Engineer: A tryptophan on one of the target's strands sits at the heart of this site, with side chains from two binder helices gathered around it. The target is the molybdopterin synthase catalytic subunit from an unclassified Bacteroidota, possibly just one domain of it, and the binder is a 73-residue minibinder.

The target sequence is: MINKEILIQGSIKQELVSKVIAETNAGSIGAQSIFLGQVRNDILEGKKVLEIDYSAYEEMVKIEIDKIFAHIKSTYDDVQKVYIRHSVGKVKAGEHSLFVFVACGHRRQAFKAVEEIVDLIKEKLPVWKKEILDDGGHVWTEN

The starting design is: MTIAEVLREEVGLPKANADEFAERIEEIANGDERLVRSILKRSRMIGELNGDNVEGTVSEVGRFLDFLAEVMQ

This is the structural model for those sequences.
């Protein structure tokens, strides 16, 4: 089972993560693995990042996420559910901007699939970050 | 390679479009080489998706650059 709408406005809330965990209770599942991407207070050009404003080119996001799902489905025969949310808009330091959830019969593929999904998202999804600094300025970065 | 050369040789754009889009990419990136690489990477992916459909590549890269110009003002 795979969600098709992965973009979400604002930060990823703990309640959403808890809901996906709780809903994933089939007796065939022996492992759930989760990656949470969190915004850091990085120092860029001598200034502290307070938040990131994420922009995504939605047309290509849809194309790339479908490729990722097809690849995971073809590569991992023990993956029973994938759930992905990526923030758009502003996310404060300390909050989460990427949620990747994988449920499998056993732990081996749960670990491998979640890692590969995160790597593919970082490599393939057309997302740009406006890093908002504590002096009111900003820096553009990619994933 | 220059931005225009990448757009012609790796993305598959005609010279006139490549020259125009290179100027737009320079304006968007404003000297940020990492941002240029990011934009060119996505332009290559658009070219790959369109294959020999040159009109499609021109249209879709153009719309992508329109999006970036609006976002990165």

How do they meet?

Analyst: Every structure and binding outcome here is inferred by computation, not measured. The binder's helices 3 and 4 surround that tryptophan, Trp128. Helix 3 also reaches the target's Met60 and the backbone from Glu123 to Leu125, while helix 4 covers the target's Tyr57 and Trp140. Each trial is made from and compared with the working design, meaning the best so far.

Engineer: The first trial makes Leu35Ile in helix 3 and Leu68Val in helix 4. Leu35 grazes the target's Trp128 and Trp140, and Leu68 rests against Trp128. What happens?

Analyst: It ranks lower than the start. Ile35 has no lasting contact, Val68 still meets Trp128, and binder Arg42 loses its packing against target Leu125. The beta-branched side chains may suit these helices less well than leucine.

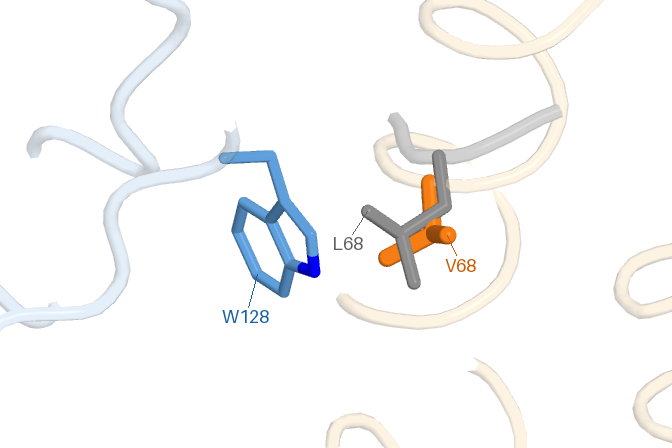
Leu68Val beside target Trp128, with the old side chain gray, the new one orange and the target blue. Each close-up shows one of several predicted models, with close polar atoms joined by dashes; the discussion ignores those that don't recur across predictions.

Engineer: What about Lys41Arg with Arg63Tyr? Lys41, in helix 3, hydrogen-bonds to the backbone of target Glu123, and Arg63, in helix 4, forms a salt bridge with target Glu59.

Analyst: That pair ranks lower. Arg41 keeps the backbone bond, but Tyr63 only brushes target Tyr57. Losing the charge pair is a plausible cost, though the two replacements cannot be separated.

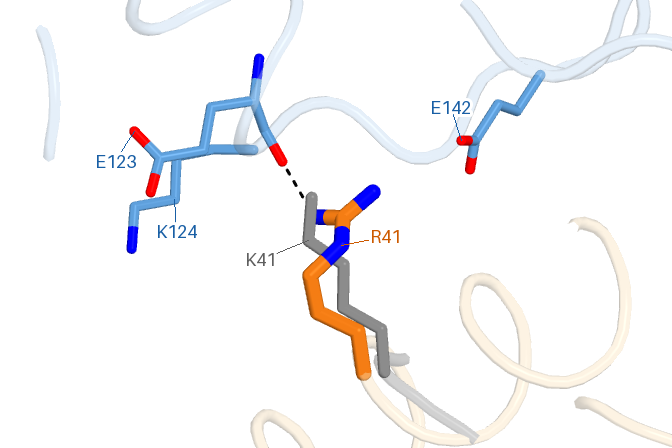
Lys41Arg near target Glu123, Lys124 and Glu142.

Engineer: Next come Leu49Asn in helix 3 and Phe64Leu in helix 4. Leu49 lies against target Ile63, and Phe64 against target Tyr57 and Trp128.

Analyst: This ranks higher, and both replacements enter the working design. Asn49 hydrogen-bonds to target Glu64 and Lys67, while Leu64 stays on Tyr57. Binder Arg42 trades packing against target Lys124 and Leu125 for contact with Met60 and a bond to the Glu123 backbone. An amide both donates and accepts hydrogen bonds, which probably suits this charged edge, but Leu64 may contribute too.

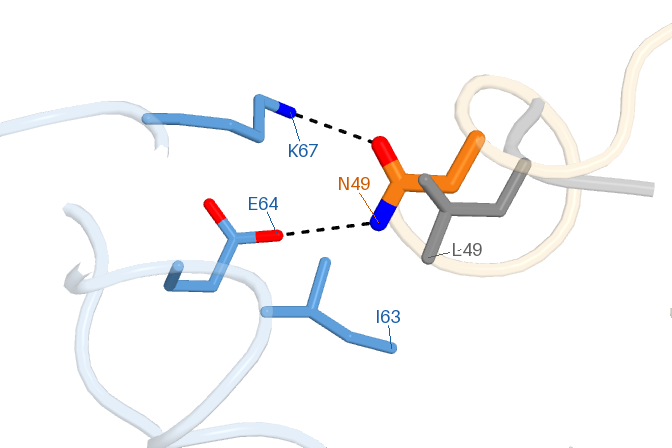
Leu49Asn among target Ile63, Glu64 and Lys67.

Engineer: How do Ser38Val and Val71Gln fare? Ser38, in helix 3, hydrogen-bonds to target Trp128 and touches Glu142. Val71, in helix 4, sits on target Ser55 and Trp140.

Analyst: They rank far lower. The binder cannot be placed reliably, so there are no new contacts to interpret. Valine lacks serine's hydroxyl, and glutamine puts a polar group where a compact nonpolar one sits; either could hurt.

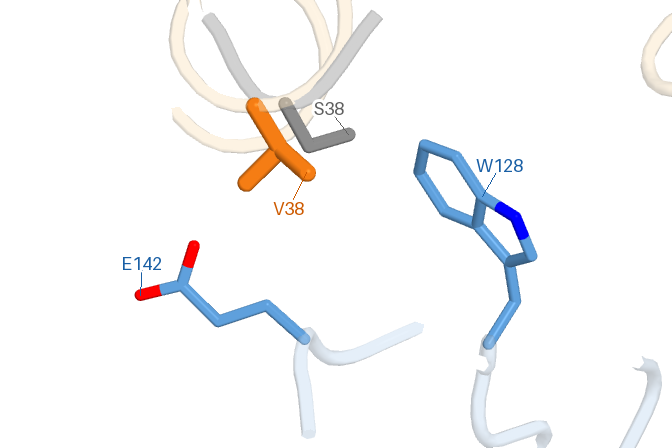
Ser38Val with target Trp128 and Glu142.

Engineer: And Leu64Thr with Val71His? Leu64 contacts target Tyr57, and Val71 contacts target Ser55 and Trp140.

Analyst: The design ranks far lower. Both new side chains only skim the target. The binder's Lys41 and Arg42 also lose their bonds to target Glu123, and its Met45 leaves target Met60. Poorer nonpolar packing along helix 4 may loosen helix 3 as well.

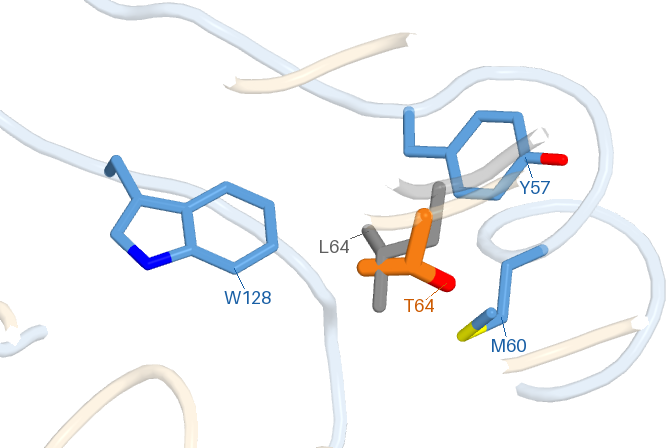
Leu64Thr beside target Tyr57, Met60 and Trp128.

Engineer: Now Lys41Arg is paired with Met72Leu. Lys41 bonds to the target's Glu123 backbone, and Met72, at the end of helix 4, spans target Trp128 and Trp140.

Analyst: This one ranks far lower. Arg41 keeps its bond and adds packing against Glu123, but Leu72 reaches only Trp140. Bonds from binder Arg42 to target Glu123 and binder Asn49 to target Glu64 disappear. Methionine's length may be what lets it cover both rings, although Arg41 could share the blame.

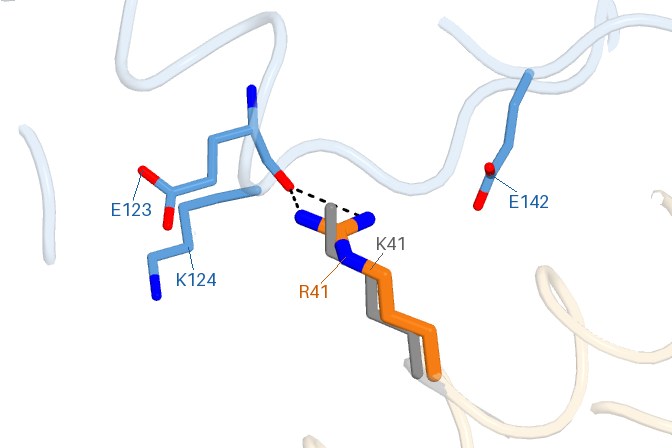
Lys41Arg alongside target Glu123, Lys124 and Glu142.

Engineer: What of Met45Leu and Arg63Asn? Met45, in helix 3, lies across target Met60, Glu64 and Lys124, and Arg63 pairs with target Glu59.

Analyst: Together they rank far lower. Leu45 retains only Lys124, and Asn63 merely grazes target Tyr57. The missing salt bridge and the lost cover on Met60 are both likely costs.

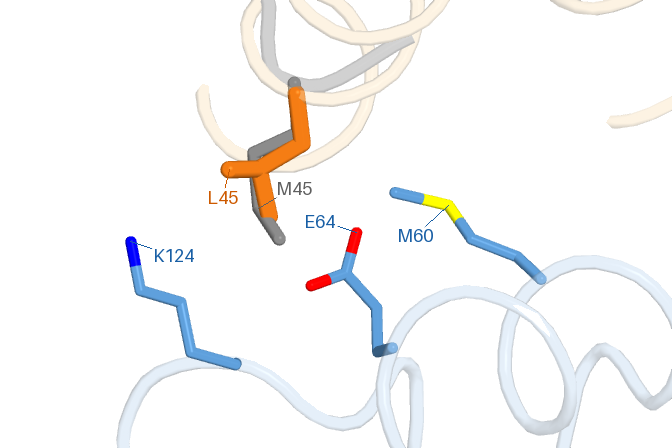
Met45Leu near target Met60, Glu64 and Lys124.

Engineer: Take Ser38Thr with Phe67Tyr. Ser38 bonds to target Trp128, and Phe67, in helix 4, nestles against target Ser55, Ala56, Tyr57 and Trp128.

Analyst: The result ranks lower. Thr38 preserves serine's contacts. Tyr67 gains a hydrogen bond to the Ala56 backbone but gives up Ser55 and Trp128, and binder Val71 also leaves Ser55. The new bond may not repay the lost packing.

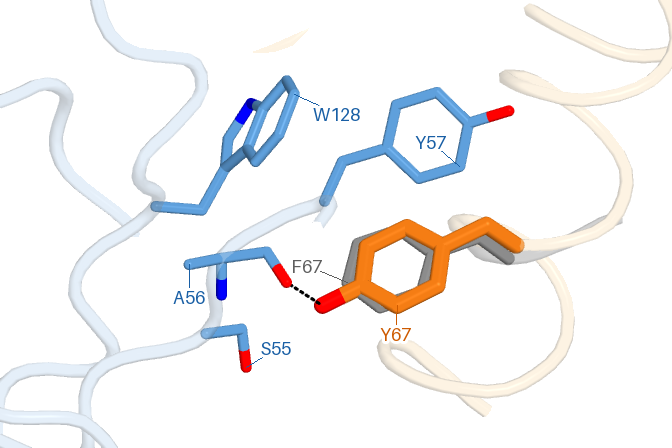
Phe67Tyr among target Ser55, Ala56, Tyr57 and Trp128.

Engineer: Ser38Asp and Leu68Phe both change neighbors of target Trp128, which Ser38 hydrogen-bonds to and Leu68 leans on. Where does that land?

Analyst: It ranks far lower, although Asp38 keeps the bond and both new residues touch the ring. Binder Leu35 loses target Trp140, and binder Arg42 loses its bond to target Glu123. A carboxylate near target Glu142 may be repelled, or phenylalanine may crowd the site.

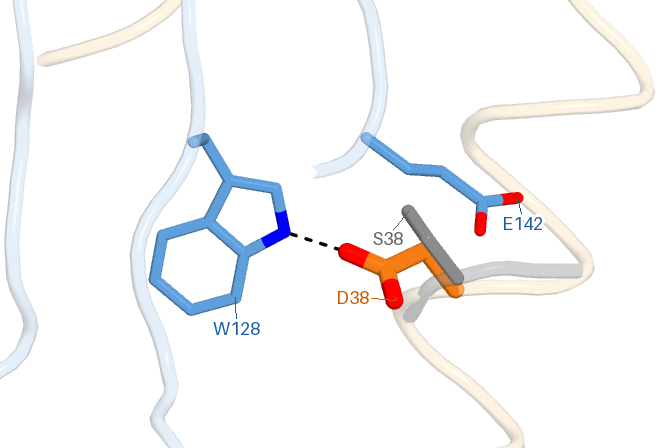
Ser38Asp beside target Trp128 and Glu142.

Engineer: Then Arg34Tyr and Met45Val, both in helix 3. Arg34 has no consistent target contact, while Met45 touches target Met60, Glu64 and Lys124.

Analyst: That trial ranks lower. Tyr34 picks up target Thr141 and Glu142, Val45 holds Met60 and Lys124, and binder Phe67 loses target Ser55. These mixed changes do not clearly explain the result.

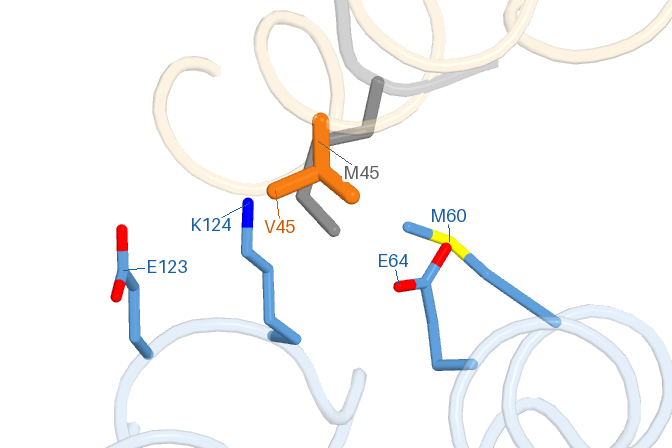
Met45Val with target Met60, Glu64, Glu123 and Lys124.

Engineer: How about Met45Glu with Asn49Trp? Met45 has those same neighbors, and Asn49 hydrogen-bonds to target Glu64 and Lys67.

Analyst: The combination ranks lower. Trp49 spreads over target Met60, Ile63, Glu64 and Lys67 without the hydrogen bonds. Glu45 loses methionine's packing and sits close to the negative Glu64. Repulsion and lost bonds probably outweigh the broader contact.

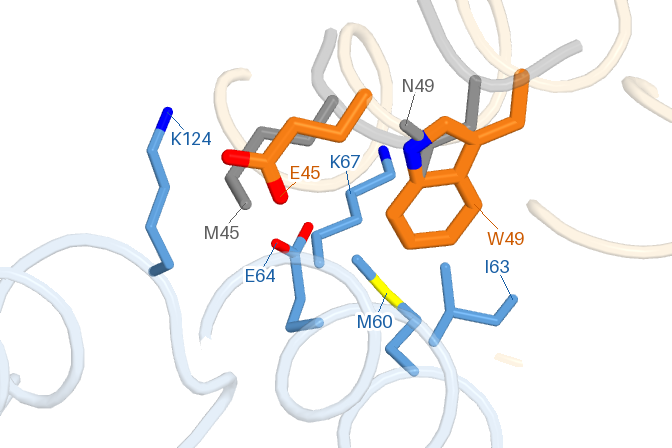
Asn49Trp and Met45Glu near target Met60, Ile63, Glu64, Lys67 and Lys124.

Engineer: Next are Arg42Asn and Leu64Gln. Arg42, in helix 3, lies against target Met60, Pro126 and Trp128 and bonds to the backbone of Glu123, Lys124 and Leu125. Leu64 touches target Tyr57.

Analyst: These rank far lower. Asn42 keeps only Pro126 and Trp128, while Gln64 still meets Tyr57. Two polar amides may be a poor match for this largely nonpolar patch.

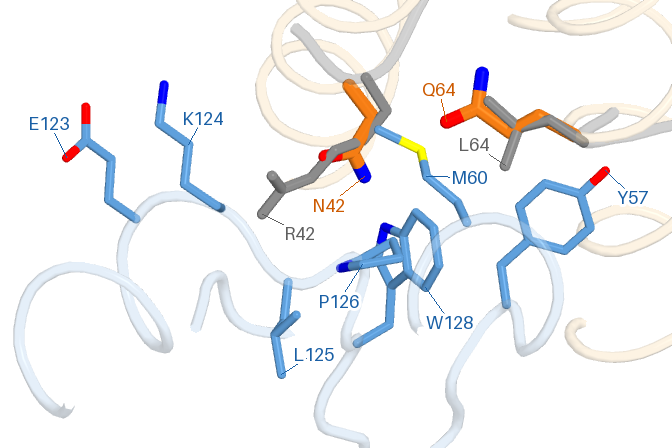
Arg42Asn and Leu64Gln with target Tyr57, Met60, Pro126 and Trp128.

Engineer: Consider Ser38Lys and Phe67Glu. Ser38 bonds to target Trp128 and touches Glu142, while Phe67 covers target Ser55, Ala56, Tyr57 and Trp128. What follows?

Analyst: The variant ranks far lower, and its position on the target is too uncertain to assign contacts. A long lysine may not fit where serine sits, and glutamate brings a charge into an aromatic cluster. Either could disrupt the center of the interface.

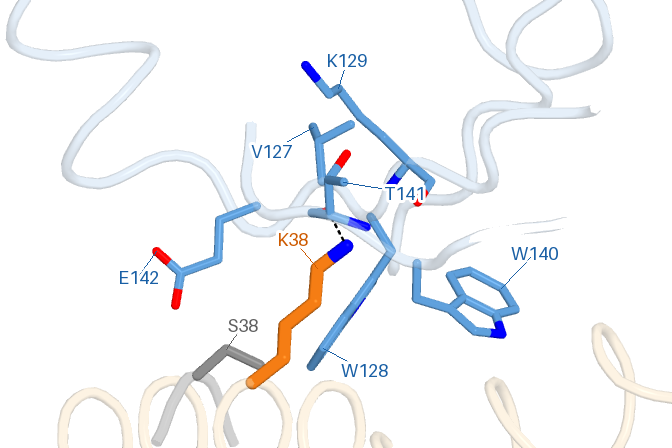
Ser38Lys near target Trp128, Lys129, Trp140 and Glu142.

Engineer: What about Lys41Ile with Arg42Leu? Both old residues bond to the target backbone around Glu123, and Arg42 also covers target Met60, Pro126 and Trp128.

Analyst: The pair ranks far lower. Leu42 retains the packing, Ile41 makes no stable contact, and neither bonds to the backbone. The binder's Leu35, Asn49 and Phe67 lose contacts too. Removing polar groups from both positions at once may leave that target backbone without a partner.

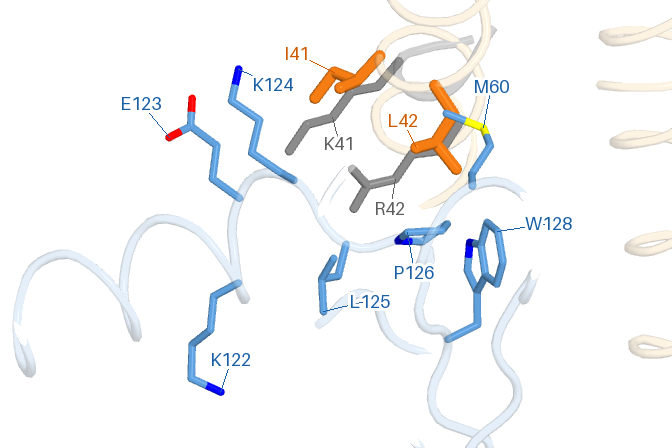
Arg42Leu and Lys41Ile with target Met60, Glu123, Lys124, Leu125, Pro126 and Trp128.

Engineer: In helix 4, how do Glu60Phe and Val71Trp do? Binder Glu60 sits near target Glu59, which has the same charge, and Val71 rests on target Ser55 and Trp140.

Analyst: They rank far lower. Phe60 contacts target Tyr57, Glu59, Met60 and Ile63, and Trp71 keeps valine's partners, but binder Met72 comes away from target Trp128. The bulky indole may displace its neighbor, though the contacts alone hardly explain so large a drop.

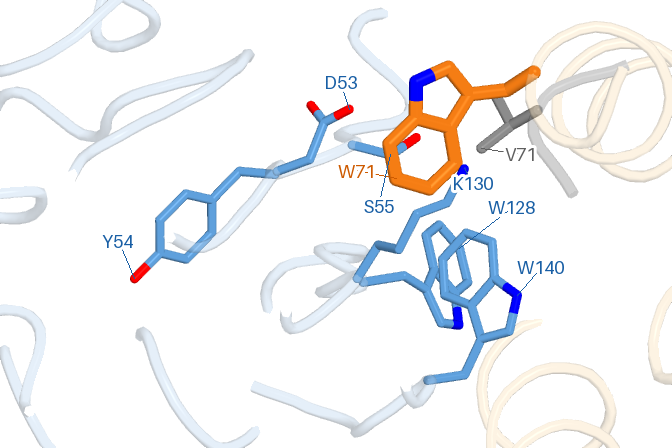
Val71Trp among target Ser55, Trp128, Lys130 and Trp140.

Engineer: And Ser38Phe with Arg63Lys? Ser38 has its hydrogen bond to target Trp128, and Arg63 its salt bridge to target Glu59.

Analyst: That design ranks far lower. Phe38 lies against target Thr141 and Glu142 with no bond to Trp128. Lys63 keeps the positive charge but not the bridge, and only brushes target Tyr57. Losing both polar links is the likely reason.

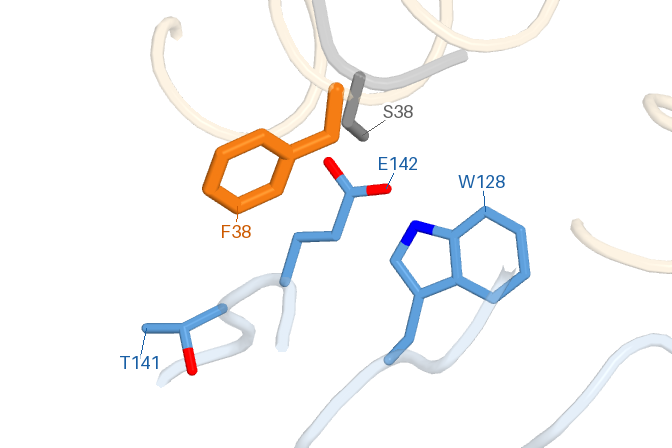
Ser38Phe beside target Trp128, Thr141 and Glu142.

Engineer: Now Lys41His and Ile46Val, both in helix 3. Lys41 bonds to the backbone of target Glu123, and Ile46 presses on target Met60.

Analyst: The trial ranks lower. His41 keeps the bond and Val46 still meets Met60, so the contacts do not account for it. Less positive charge near the target's glutamates, or less nonpolar bulk against Met60, might matter.

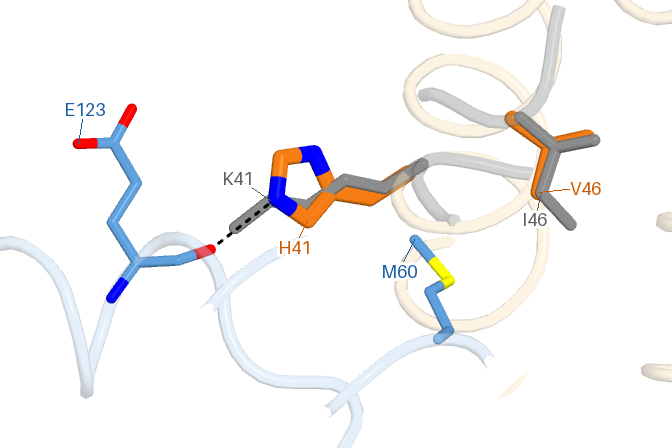
Lys41His and Ile46Val with target Met60 and Glu123.

Engineer: What happens with Arg42His and Gly62Glu? Arg42 covers target Met60, Pro126 and Trp128 and bonds to the backbone from Glu123 to Leu125. Gly62, in helix 4, has no lasting target contact.

Analyst: The pair ranks higher, and both join the working design. His42 keeps the packing but none of the backbone bonds, and Glu62 makes no steady contact, so the contacts leave the gain unexplained. A compact ring may sit well against Pro126 and Trp128 while binder Lys41 still serves the target backbone. Glutamate also favors a helix more than glycine does, which could steady the binder itself.

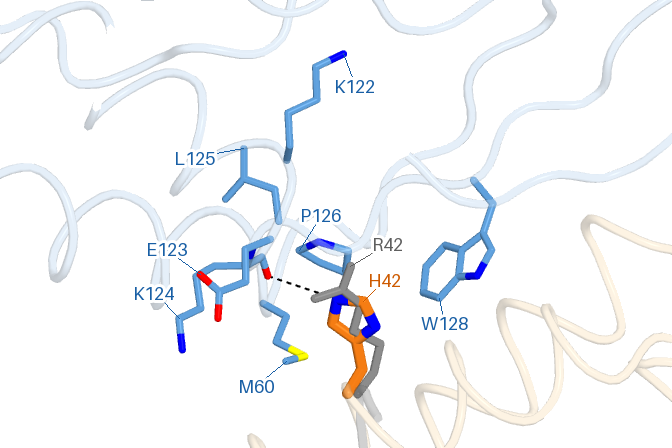
Arg42His near target Met60, Glu123, Lys124, Leu125, Pro126 and Trp128.

Engineer: How about Met45Ile with Glu60Arg? Met45 lies across target Met60, Glu64 and Lys124, and binder Glu60 remains close to the negative target Glu59.

Analyst: This ranks higher, and both replacements are kept. Ile45 holds Met60 and Lys124, while Arg60 makes only glancing contact with target Tyr57, Glu59 and Ile63. Reversing the charge probably relieves repulsion even without a salt bridge, though isoleucine's fit may also help.

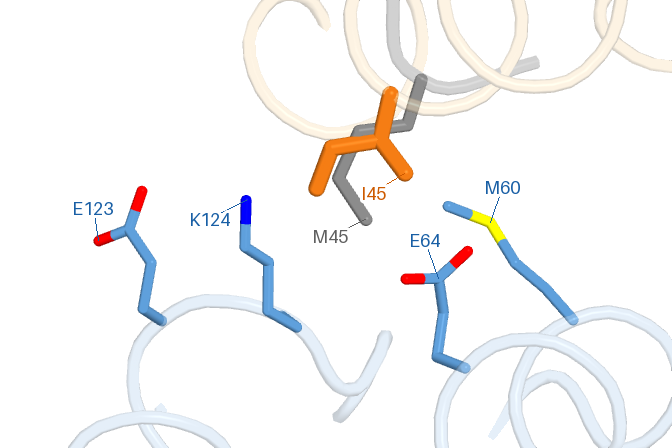
Met45Ile with target Met60, Glu64, Glu123 and Lys124.

Engineer: Which design is best overall?

Analyst: The one carrying Arg42His, Met45Ile, Leu49Asn, Glu60Arg, Gly62Glu and Phe64Leu. It ranks far higher than the start, and its interface is predicted with confidence.

Its sequence is: MTIAEVLREEVGLPKANADEFAERIEEIANGDERLVRSILKHSRIIGENNGDNVEGTVSRVERLLDFLAEVMQ

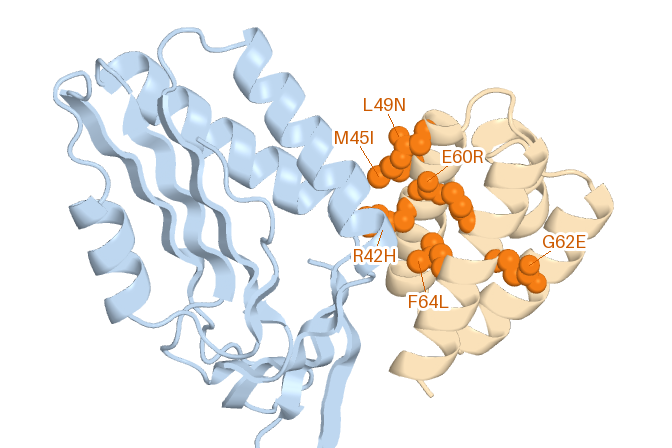
The whole final complex, with the target pale blue, the binder pale orange and the side chains that differ from the start as orange spheres.

Engineer: So what does this target want from a binder?

Analyst: The predictions favor a closely fitted, mostly nonpolar cover for the target's Tyr57, Trp128 and Trp140, supplied by the binder's Leu35, Leu64, Phe67, Leu68, Val71 and Met72. Beside it, binder His42 lies on target Met60, Pro126 and Trp128, and binder Ile45 and Ile46 add nonpolar bulk against Met60.

Around that core, they favor specific polar partners. The binder's small Ser38 bonds to target Trp128, and its Lys41 reaches the target's Glu123 backbone and pairs with Glu142. The binder's Asn49 amide meets target Glu64 and Lys67, and its Arg63 bridges to target Glu59.

They disfavor bulk or charge at binder position 38, polar side chains at 64, 67 and 71, a large ring at 71, and making both 41 and 42 nonpolar. Negative charge at binder positions 45 and 60, which face target glutamates, also looks best avoided, as does giving up arginine at 63. Every trial changes two residues, so each of these preferences is an inference from pairs.